# A nanobody against the strand and helix surface of a HicB family protein

The nanobody covers a patch of a clostridial HicB family protein where a β-strand runs beside a helix. The strand offers backbone groups for hydrogen bonding, the helix presents nonpolar side chains next to a lysine, and a nearby loop adds a threonine and a phenylalanine.

Target sequence: MRNVYPVYFTKTEKNILVEVPDFDILTEGRDMNEAIDMARDAIELKCISMEDDKEDIPDPSRITELDISSGTFAEEGETIVSFVDVDSAEYRRKIDTRTVRRNVALPSWLNYEAGYFAHCI

Starting nanobody: EVQLVESGGGLVQPGGSLTLSCAASGSISDYNVMAWYRQAPGKKRELVAGILRSGGAKYADSVKGRFTISRDNAKNSVYLQMNSLRAEDTAVYYCAVLLAFGPSLAHWGQGTLVTVSS

A model of the two together, with the target as the first chain:
Amino acid sequence: MRNVYPVYFTKTEKNILVEVPDFDILTEGRDMNEAIDMARDAIELKCISMEDDKEDIPDPSRITELDISSGTFAEEGETIVSFVDVDSAEYRRKIDTRTVRRNVALPSWLNYEAGYFAHCI
Amino acid sequence: EVQLVESGGGLVQPGGSLTLSCAASGSISDYNVMAWYRQAPGKKRELVAGILRSGGAKYADSVKGRFTISRDNAKNSVYLQMNSLRAEDTAVYYCAVLLAFGPSLAHWGQGTLVTVSS
């Protein structure tokens, strides 16, 4: 799946806070390059989880439908909205070959049921 | 490999307090979130609180005002101060590290039992 999602980037004195409203994702980056990379990774990972769970992936919100002032980080600094491109098929290929992200990014159903293997066994 | 070691669970009376602690070993530089989840019998595991490396925190509505999450980045540790405990807070509490808030893969601790009972 390929798509483009609106992302809130909130600049603070130390970093950039990240919110992806269509997925309820919160993260951060030290600068804008890192913030964009974290947003992309988190969205793609969530999409893979939802695909594996056979859940419908949300359509991107239109920017005119978003209320920035109700965002989680709205009071932490100045917020802008920008768009982040995602490619879940490309990301899945990266995970299958070499990425440590399997330990962080298993589908959400696997997180529940396995409780990660140390818990379920 | 990331390993998470939890401590601080136990039996406590309603209205009491506990502090949960979790130390992460291994490289966690890619994981911006340290968090506490809980699972009560017959229920799904749910986020209790999480905290970004920068200190931004998120709480479940059921614990806001009673629980406080904090982290020590130098020690790769996260803490949950639980005050005004109630019977419905009884659960196994799990420490986790994640890339982001949201349902995703996490490294999990083994869990620590908190029982709130007279």

Positions count from 1 along these sequences, not by Kabat or IMGT. All structures are predicted, and designs are ranked by a computational score, not by experiment.

In the starting design, the binder's three recognition loops converge on target strand residues Leu26, Thr27 and Glu28. CDR1 contributes Asn32, CDR2 contributes Leu52, Arg53 and Ser54, and CDR3 lays Leu99, Ala100 and Phe101 along the strand. Each trial edits the best design so far and is compared with it. When a variant has no confident pose, its contacts are unknown and its figure is only illustrative.

## CDR2 and CDR3 along the strand

The first variant combines L52T and P103Y. Binder Leu52 packed on target Thr27, Glu28 and Phe73, while binder Pro103 rested against target Lys46. No confident pose emerged, and the pair ranked far worse. Threonine may cover too little of leucine's site, or tyrosine may disturb CDR3, but the effects cannot be separated.

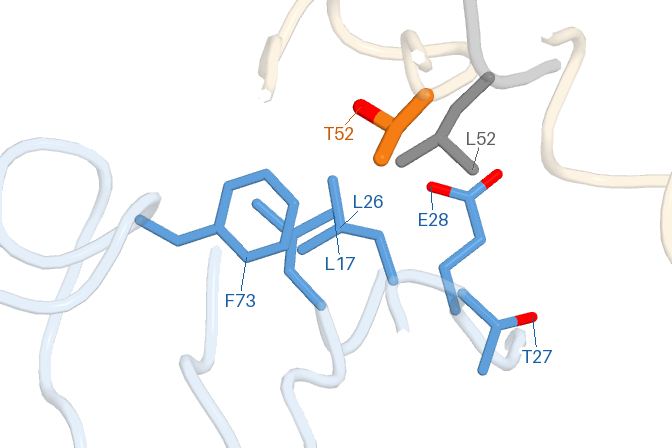
L52T with target Leu17, Leu26, Thr27, Glu28 and Phe73; in all close-ups, old side chains are gray, new ones orange and target residues blue. Dashes in these pictures mark polar contacts in a single prediction; some don't hold up in repeat predictions, and the text doesn't count them.

A100E puts glutamate where the binder's alanine packed on target Thr27. The variant could not be placed reliably and ranked far worse. Alanine sits between two residues whose backbones hydrogen-bond to the strand, so there is probably little room for a long, charged side chain.

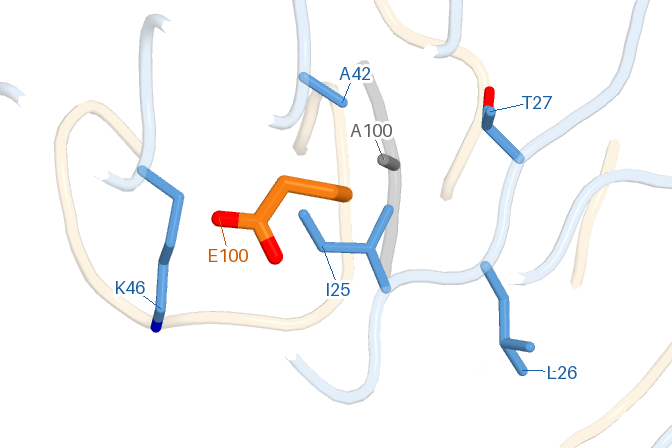
A100E with target Ile25, Leu26, Thr27, Ala42 and Lys46.

L52V shortens the binder side chain that lay across target Thr27, Glu28 and Phe73 while keeping it nonpolar. Valine's contacts were unresolved, and the design ranked worse. Hydrophobicity alone seems insufficient here, and leucine's reach and shape probably matter too.

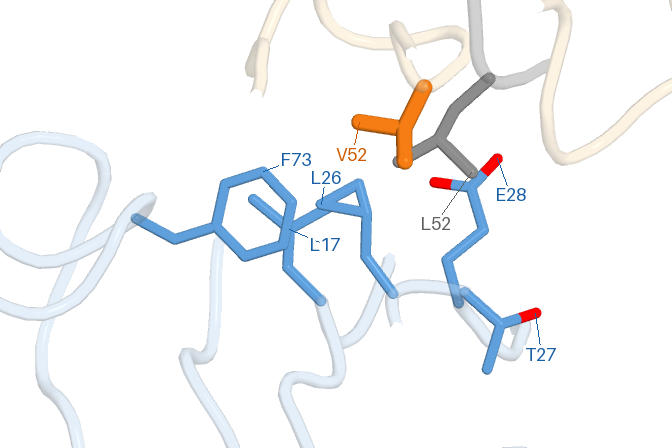
L52V with target Leu17, Leu26, Thr27, Glu28 and Phe73.

K58P replaces a binder lysine that only grazed target Asp24 and Leu26. The prediction gave no dependable pose, and the variant ranked worse. With so little contact to lose, the likelier cause is the backbone: proline lacks an amide hydrogen and could distort the end of CDR2.

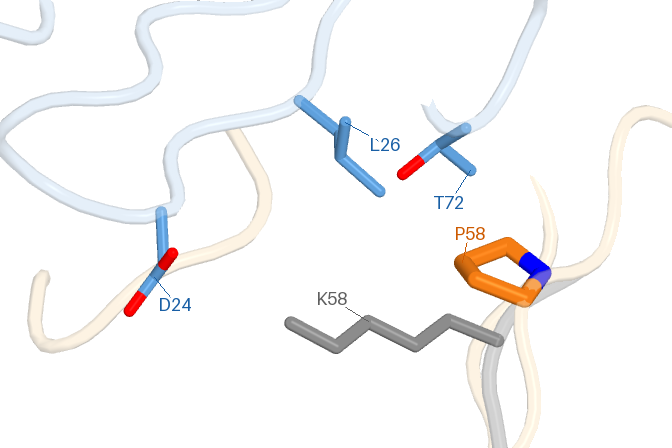
K58P with target Asp24, Leu26 and Thr72.

F101Q and L105W alter CDR3 together. Binder Phe101 packed on target Leu26 and shared a backbone-to-backbone hydrogen bond with it, while binder Leu105 barely reached target Tyr116. Neither replacement could be placed confidently, and the design ranked worse. Glutamine gives up the aromatic face and tryptophan adds bulk, and either could be responsible.

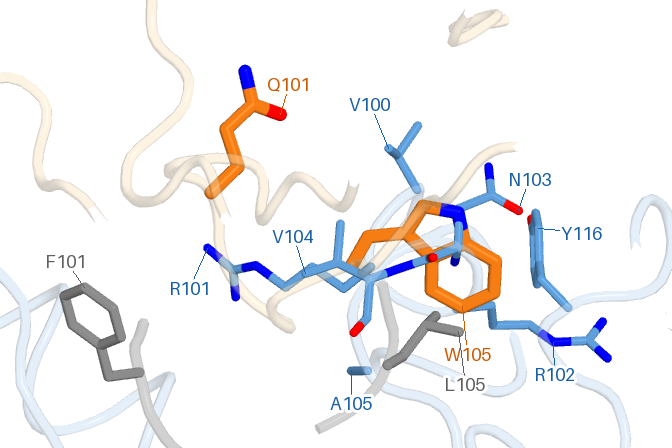
L105W and F101Q laid onto the earlier design's pose, with target Val100, Arg101, Arg102, Asn103, Val104, Ala105 and Tyr116.

F101Y adds a hydroxyl to the binder ring that packed on target Leu26. There was no confident pose, and the variant ranked far worse. Tyrosine could make the same backbone bond, so the cost may come from accommodating a polar group at the ring's tip, although the contacts do not establish this.

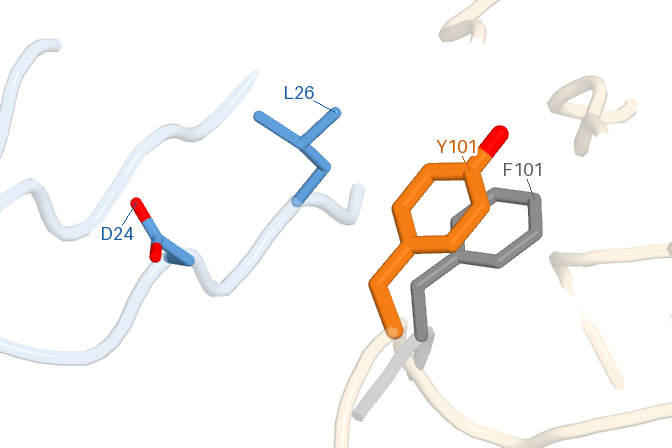
F101Y with target Asp24 and Leu26.

## CDR1 and the length of CDR3

N32G and L99N affect separate loops. Binder Asn32 hydrogen-bonded to target Thr27 and the backbone of Glu28, and also packed on Glu28. Binder Leu99 bonded through its backbone to target Thr27 and packed on Met38. The new contacts were uncertain, and the pair ranked worse. Glycine removes a hydrogen-bonding side chain and asparagine makes a nonpolar position polar, so both may contribute.

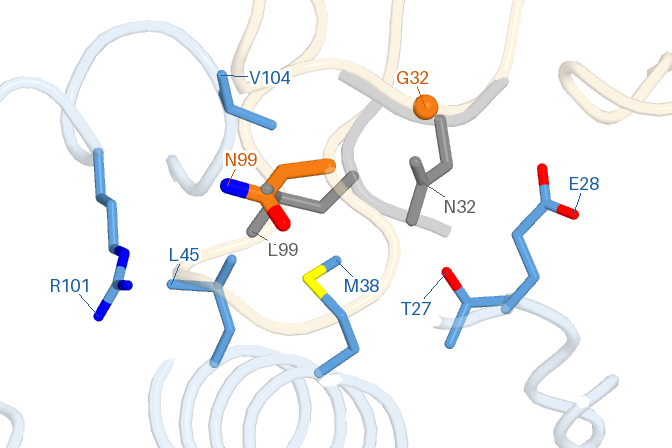
L99N and N32G laid onto the earlier design's pose, with target Thr27, Glu28, Met38, Leu45, Arg101 and Val104.

A100S adds a hydroxyl to the binder methyl group that touched target Thr27. The serine variant had no reliable pose and ranked far worse. Since serine is only slightly larger than alanine, the position may disfavor polarity as well as bulk. A buried hydroxyl gives up its bonds to water and needs a partner in return.

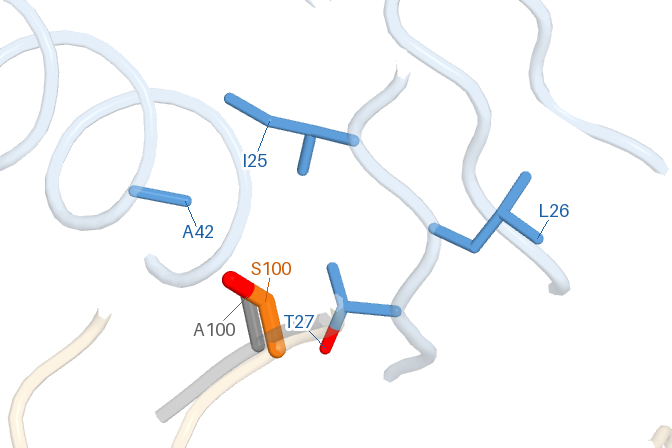
A100S with target Ile25, Leu26, Thr27 and Ala42.

S104Y and A106I enlarge two binder residues that had no steady contact with the target. No new contacts could be assigned, and the design ranked worse. The contacts do not explain this, though the larger side chains might change how CDR3 folds.

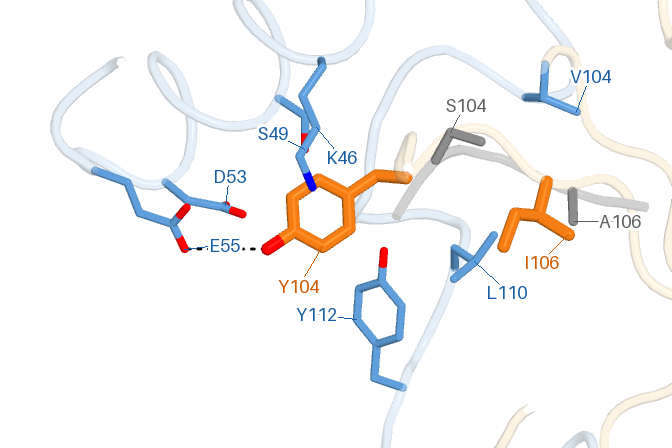
S104Y and A106I with target Lys46, Ser49, Asp53, Glu55, Val104, Leu110 and Tyr112.

L99Q and F101W replace the binder side chains that packed on target Met38 and Leu26, respectively, at positions whose backbones bonded to the strand. The pose was uncertain, and the variant ranked worse. Glutamine may suit methionine poorly, or the larger indole may unsettle the backbone pairing, but neither edit was tested alone.

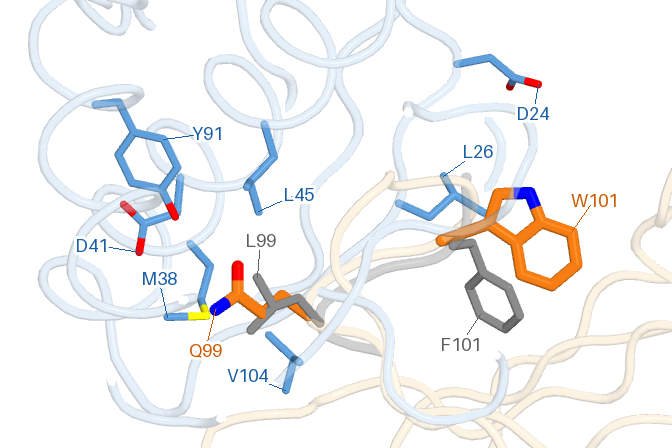
L99Q and F101W with target Asp24, Leu26, Met38, Asp41, Leu45, Tyr91 and Val104.

Y31G removes a CDR1 ring that made no consistent target contact. The variant lacked a confident pose and ranked far worse. No lost contact at this position accounts for the result. One possibility is that flexible glycine loosens the loop that positions binder Asn32.

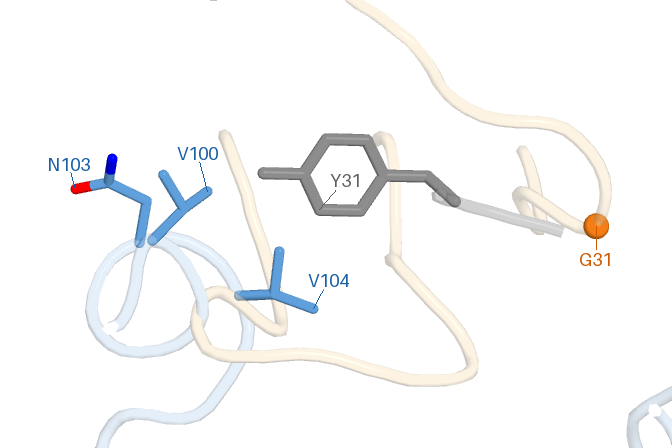
Y31G laid onto the earlier design's pose, with target Val100, Asn103 and Val104.

## Packing around target Thr27

L52Y puts an aromatic ring where the binder's leucine met target Thr27, Glu28 and Phe73. Its contacts could not be established, and it ranked far worse. Taken with valine, this suggests a site fitted to leucine, for which a rigid phenol is too large or too polar.

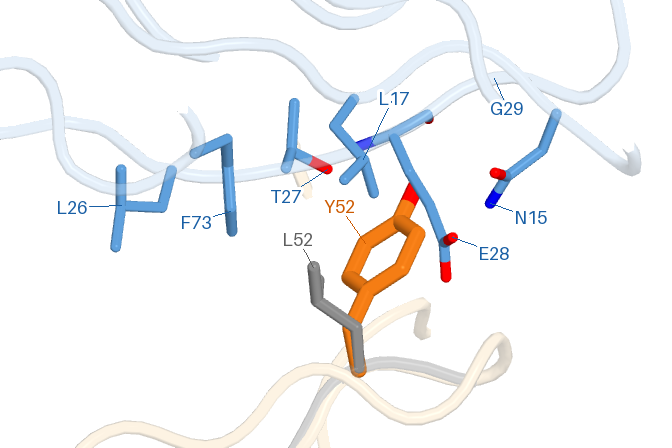
L52Y laid onto the earlier design's pose, with target Asn15, Leu17, Leu26, Thr27, Glu28, Gly29 and Phe73.

L52I exchanges the same leucine for its isomer, preserving the volume that lay against the strand and target Phe73. No reliable pose resulted, and the design ranked far worse. Shape is the likely cause: isoleucine, like valine and threonine, branches next to the backbone, whereas leucine branches one carbon farther out.

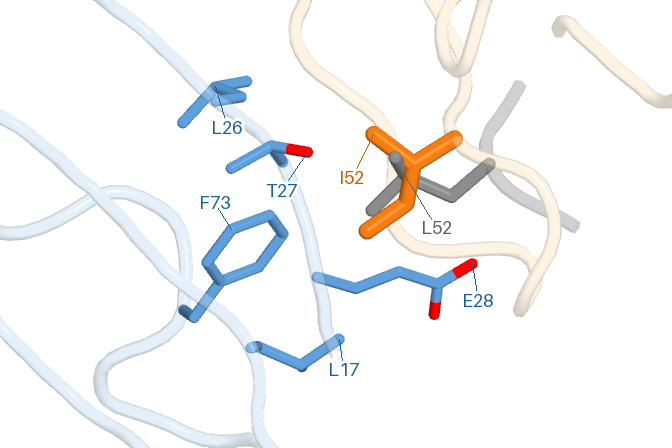
L52I with target Leu17, Leu26, Thr27, Glu28 and Phe73.

A100T adds both a methyl and a hydroxyl to the binder alanine that packed on target Thr27. Threonine could not be placed with confidence, and the variant ranked far worse. Glutamate, serine and threonine are all larger and more polar than alanine, which points to a snug, nonpolar site without showing which property matters more.

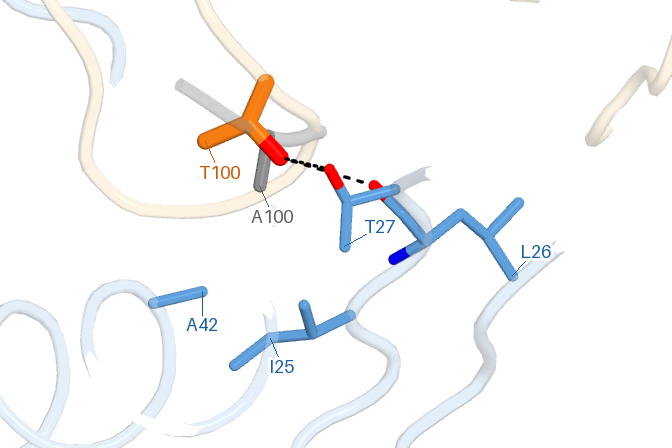
A100T with target Ile25, Leu26, Thr27 and Ala42.

## CDR2 and the neighboring target loop

G56F gives a side chain to a binder position that had no steady target contact. The new ring packed on target Leu26, Thr72 and Phe73, and the pose shifted. This design ranked far better and became the running best. Phenylalanine probably helps by covering nonpolar surface that glycine could not reach, giving CDR2 an aromatic contact with the target loop.

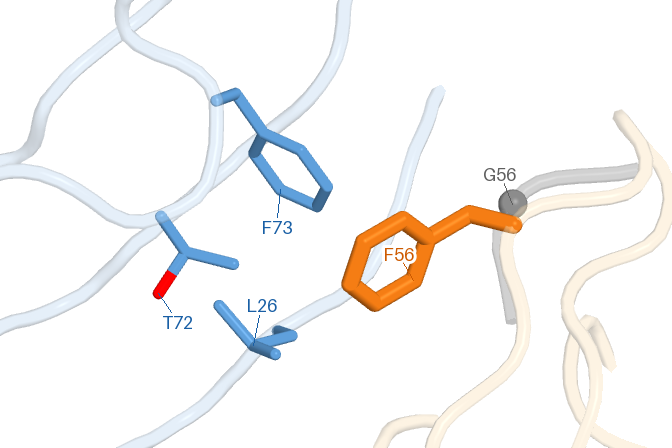
G56F with target Leu26, Thr72 and Phe73.

## The helix beside the strand

P103V and S104E change adjacent CDR3 residues. In the running best, binder Pro103 barely touched target Leu45 and Lys46, and binder Ser104 had no steady partner. Valine packed on target Ile25, Ala42 and Leu45, while glutamate formed a salt bridge with target Lys46. The pose moved, and binder Phe56 lost its contact with target Leu26.

The pair ranked better and became the running best. Valine appears to fill a nonpolar hollow between strand and helix, and glutamate complements the lysine's positive charge. Because the edits came together, neither can be given the credit alone.

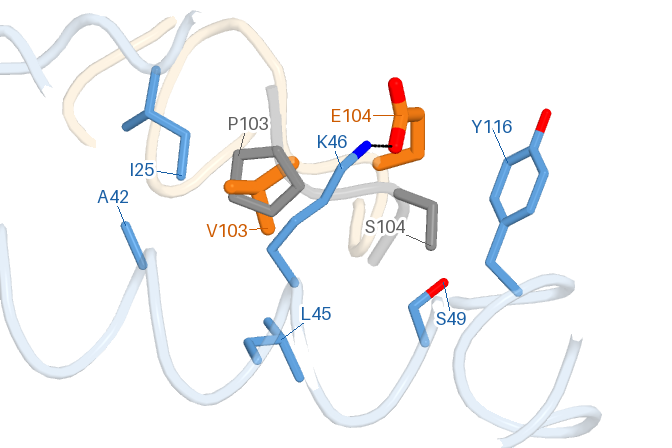
P103V and S104E with target Ile25, Ala42, Leu45, Lys46, Ser49 and Tyr116.

D30G removes a CDR1 carboxylate from a residue that barely touched target Met38. Glycine kept that slight contact as the pose shifted. The variant ranked about the same, so the running best stood. The aspartate probably contributes little, and this position seems to tolerate glycine more readily than its neighbor, binder position 31.

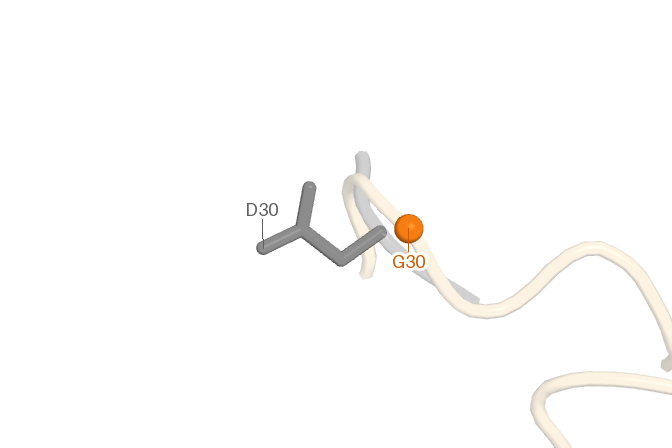
D30G, with no target residue close enough to be drawn.

L105V shortens a binder leucine that by now packed on target Leu45 and Phe117. Valine made no steady target contact, the pose shifted, and the salt bridge from binder Glu104 to target Lys46 disappeared. The design nevertheless ranked better and took the lead. The lost contacts do not explain the gain, but a smaller side chain may let CDR3 settle differently against the helix.

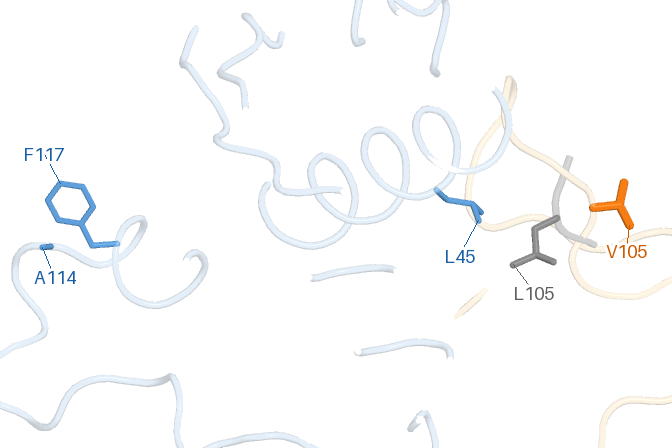
L105V with target Leu45, Ala114 and Phe117.

## The whole interface

The best design overall carries G56F, P103V, S104E and L105V. It ranked far better than the start, and its predicted interface is confident.

Final nanobody: EVQLVESGGGLVQPGGSLTLSCAASGSISDYNVMAWYRQAPGKKRELVAGILRSGFAKYADSVKGRFTISRDNAKNSVYLQMNSLRAEDTAVYYCAVLLAFGVEVAHWGQGTLVTVSS

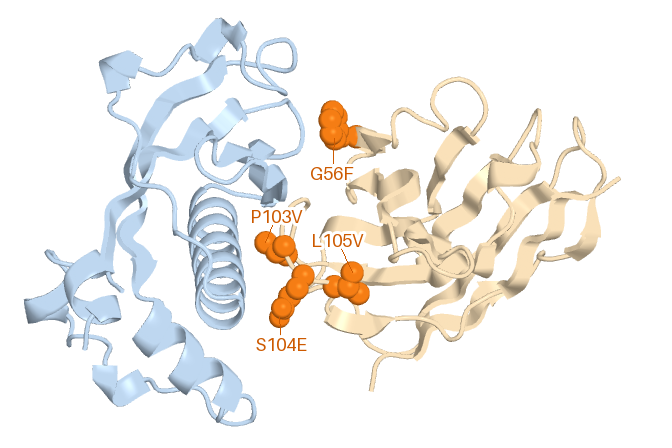
The final complex, with the target pale blue, the binder pale orange and side chains that differ from the start as orange spheres.

The predictions favor a binder that follows the target strand closely. In CDR3, the Leu99 backbone hydrogen-bonds to target Thr27, Ala100 packs on that threonine, and Phe101 pairs with the backbone of target Leu26 while packing against it. Binder Asn32 bonds to target Thr27 and Glu28, binder Leu52 packs on both, and binder Arg53 and Ser54 add hydrogen bonds to target Glu28. Single edits support leucine's particular shape at 52, a small nonpolar side chain at 100, and phenylalanine over tyrosine at 101.

Around this core, the favored design covers nonpolar surface. An aromatic ring at binder position 56 meets target Thr72 and Phe73, binder Leu99 lies against target Met38 and Leu45, and a compact valine at binder position 103 sits among target Ile25, Ala42 and Leu45. Along the helix, binder Gly102 bonds through its backbone to target Lys46, and binder Glu104 packs on target Leu45 and bonds to Ser49. The salt bridge was dispensable, and valine ranked above leucine at binder position 105.

The changes to avoid in the binder are bulk or polarity at 100, β-branching or tyrosine at 52, a ring hydroxyl at 101, and glycine at 31 or proline at 58, even though those two positions scarcely meet the target. The predictions favor keeping the strand contacts intact and adding packing on the loop and helix beside them.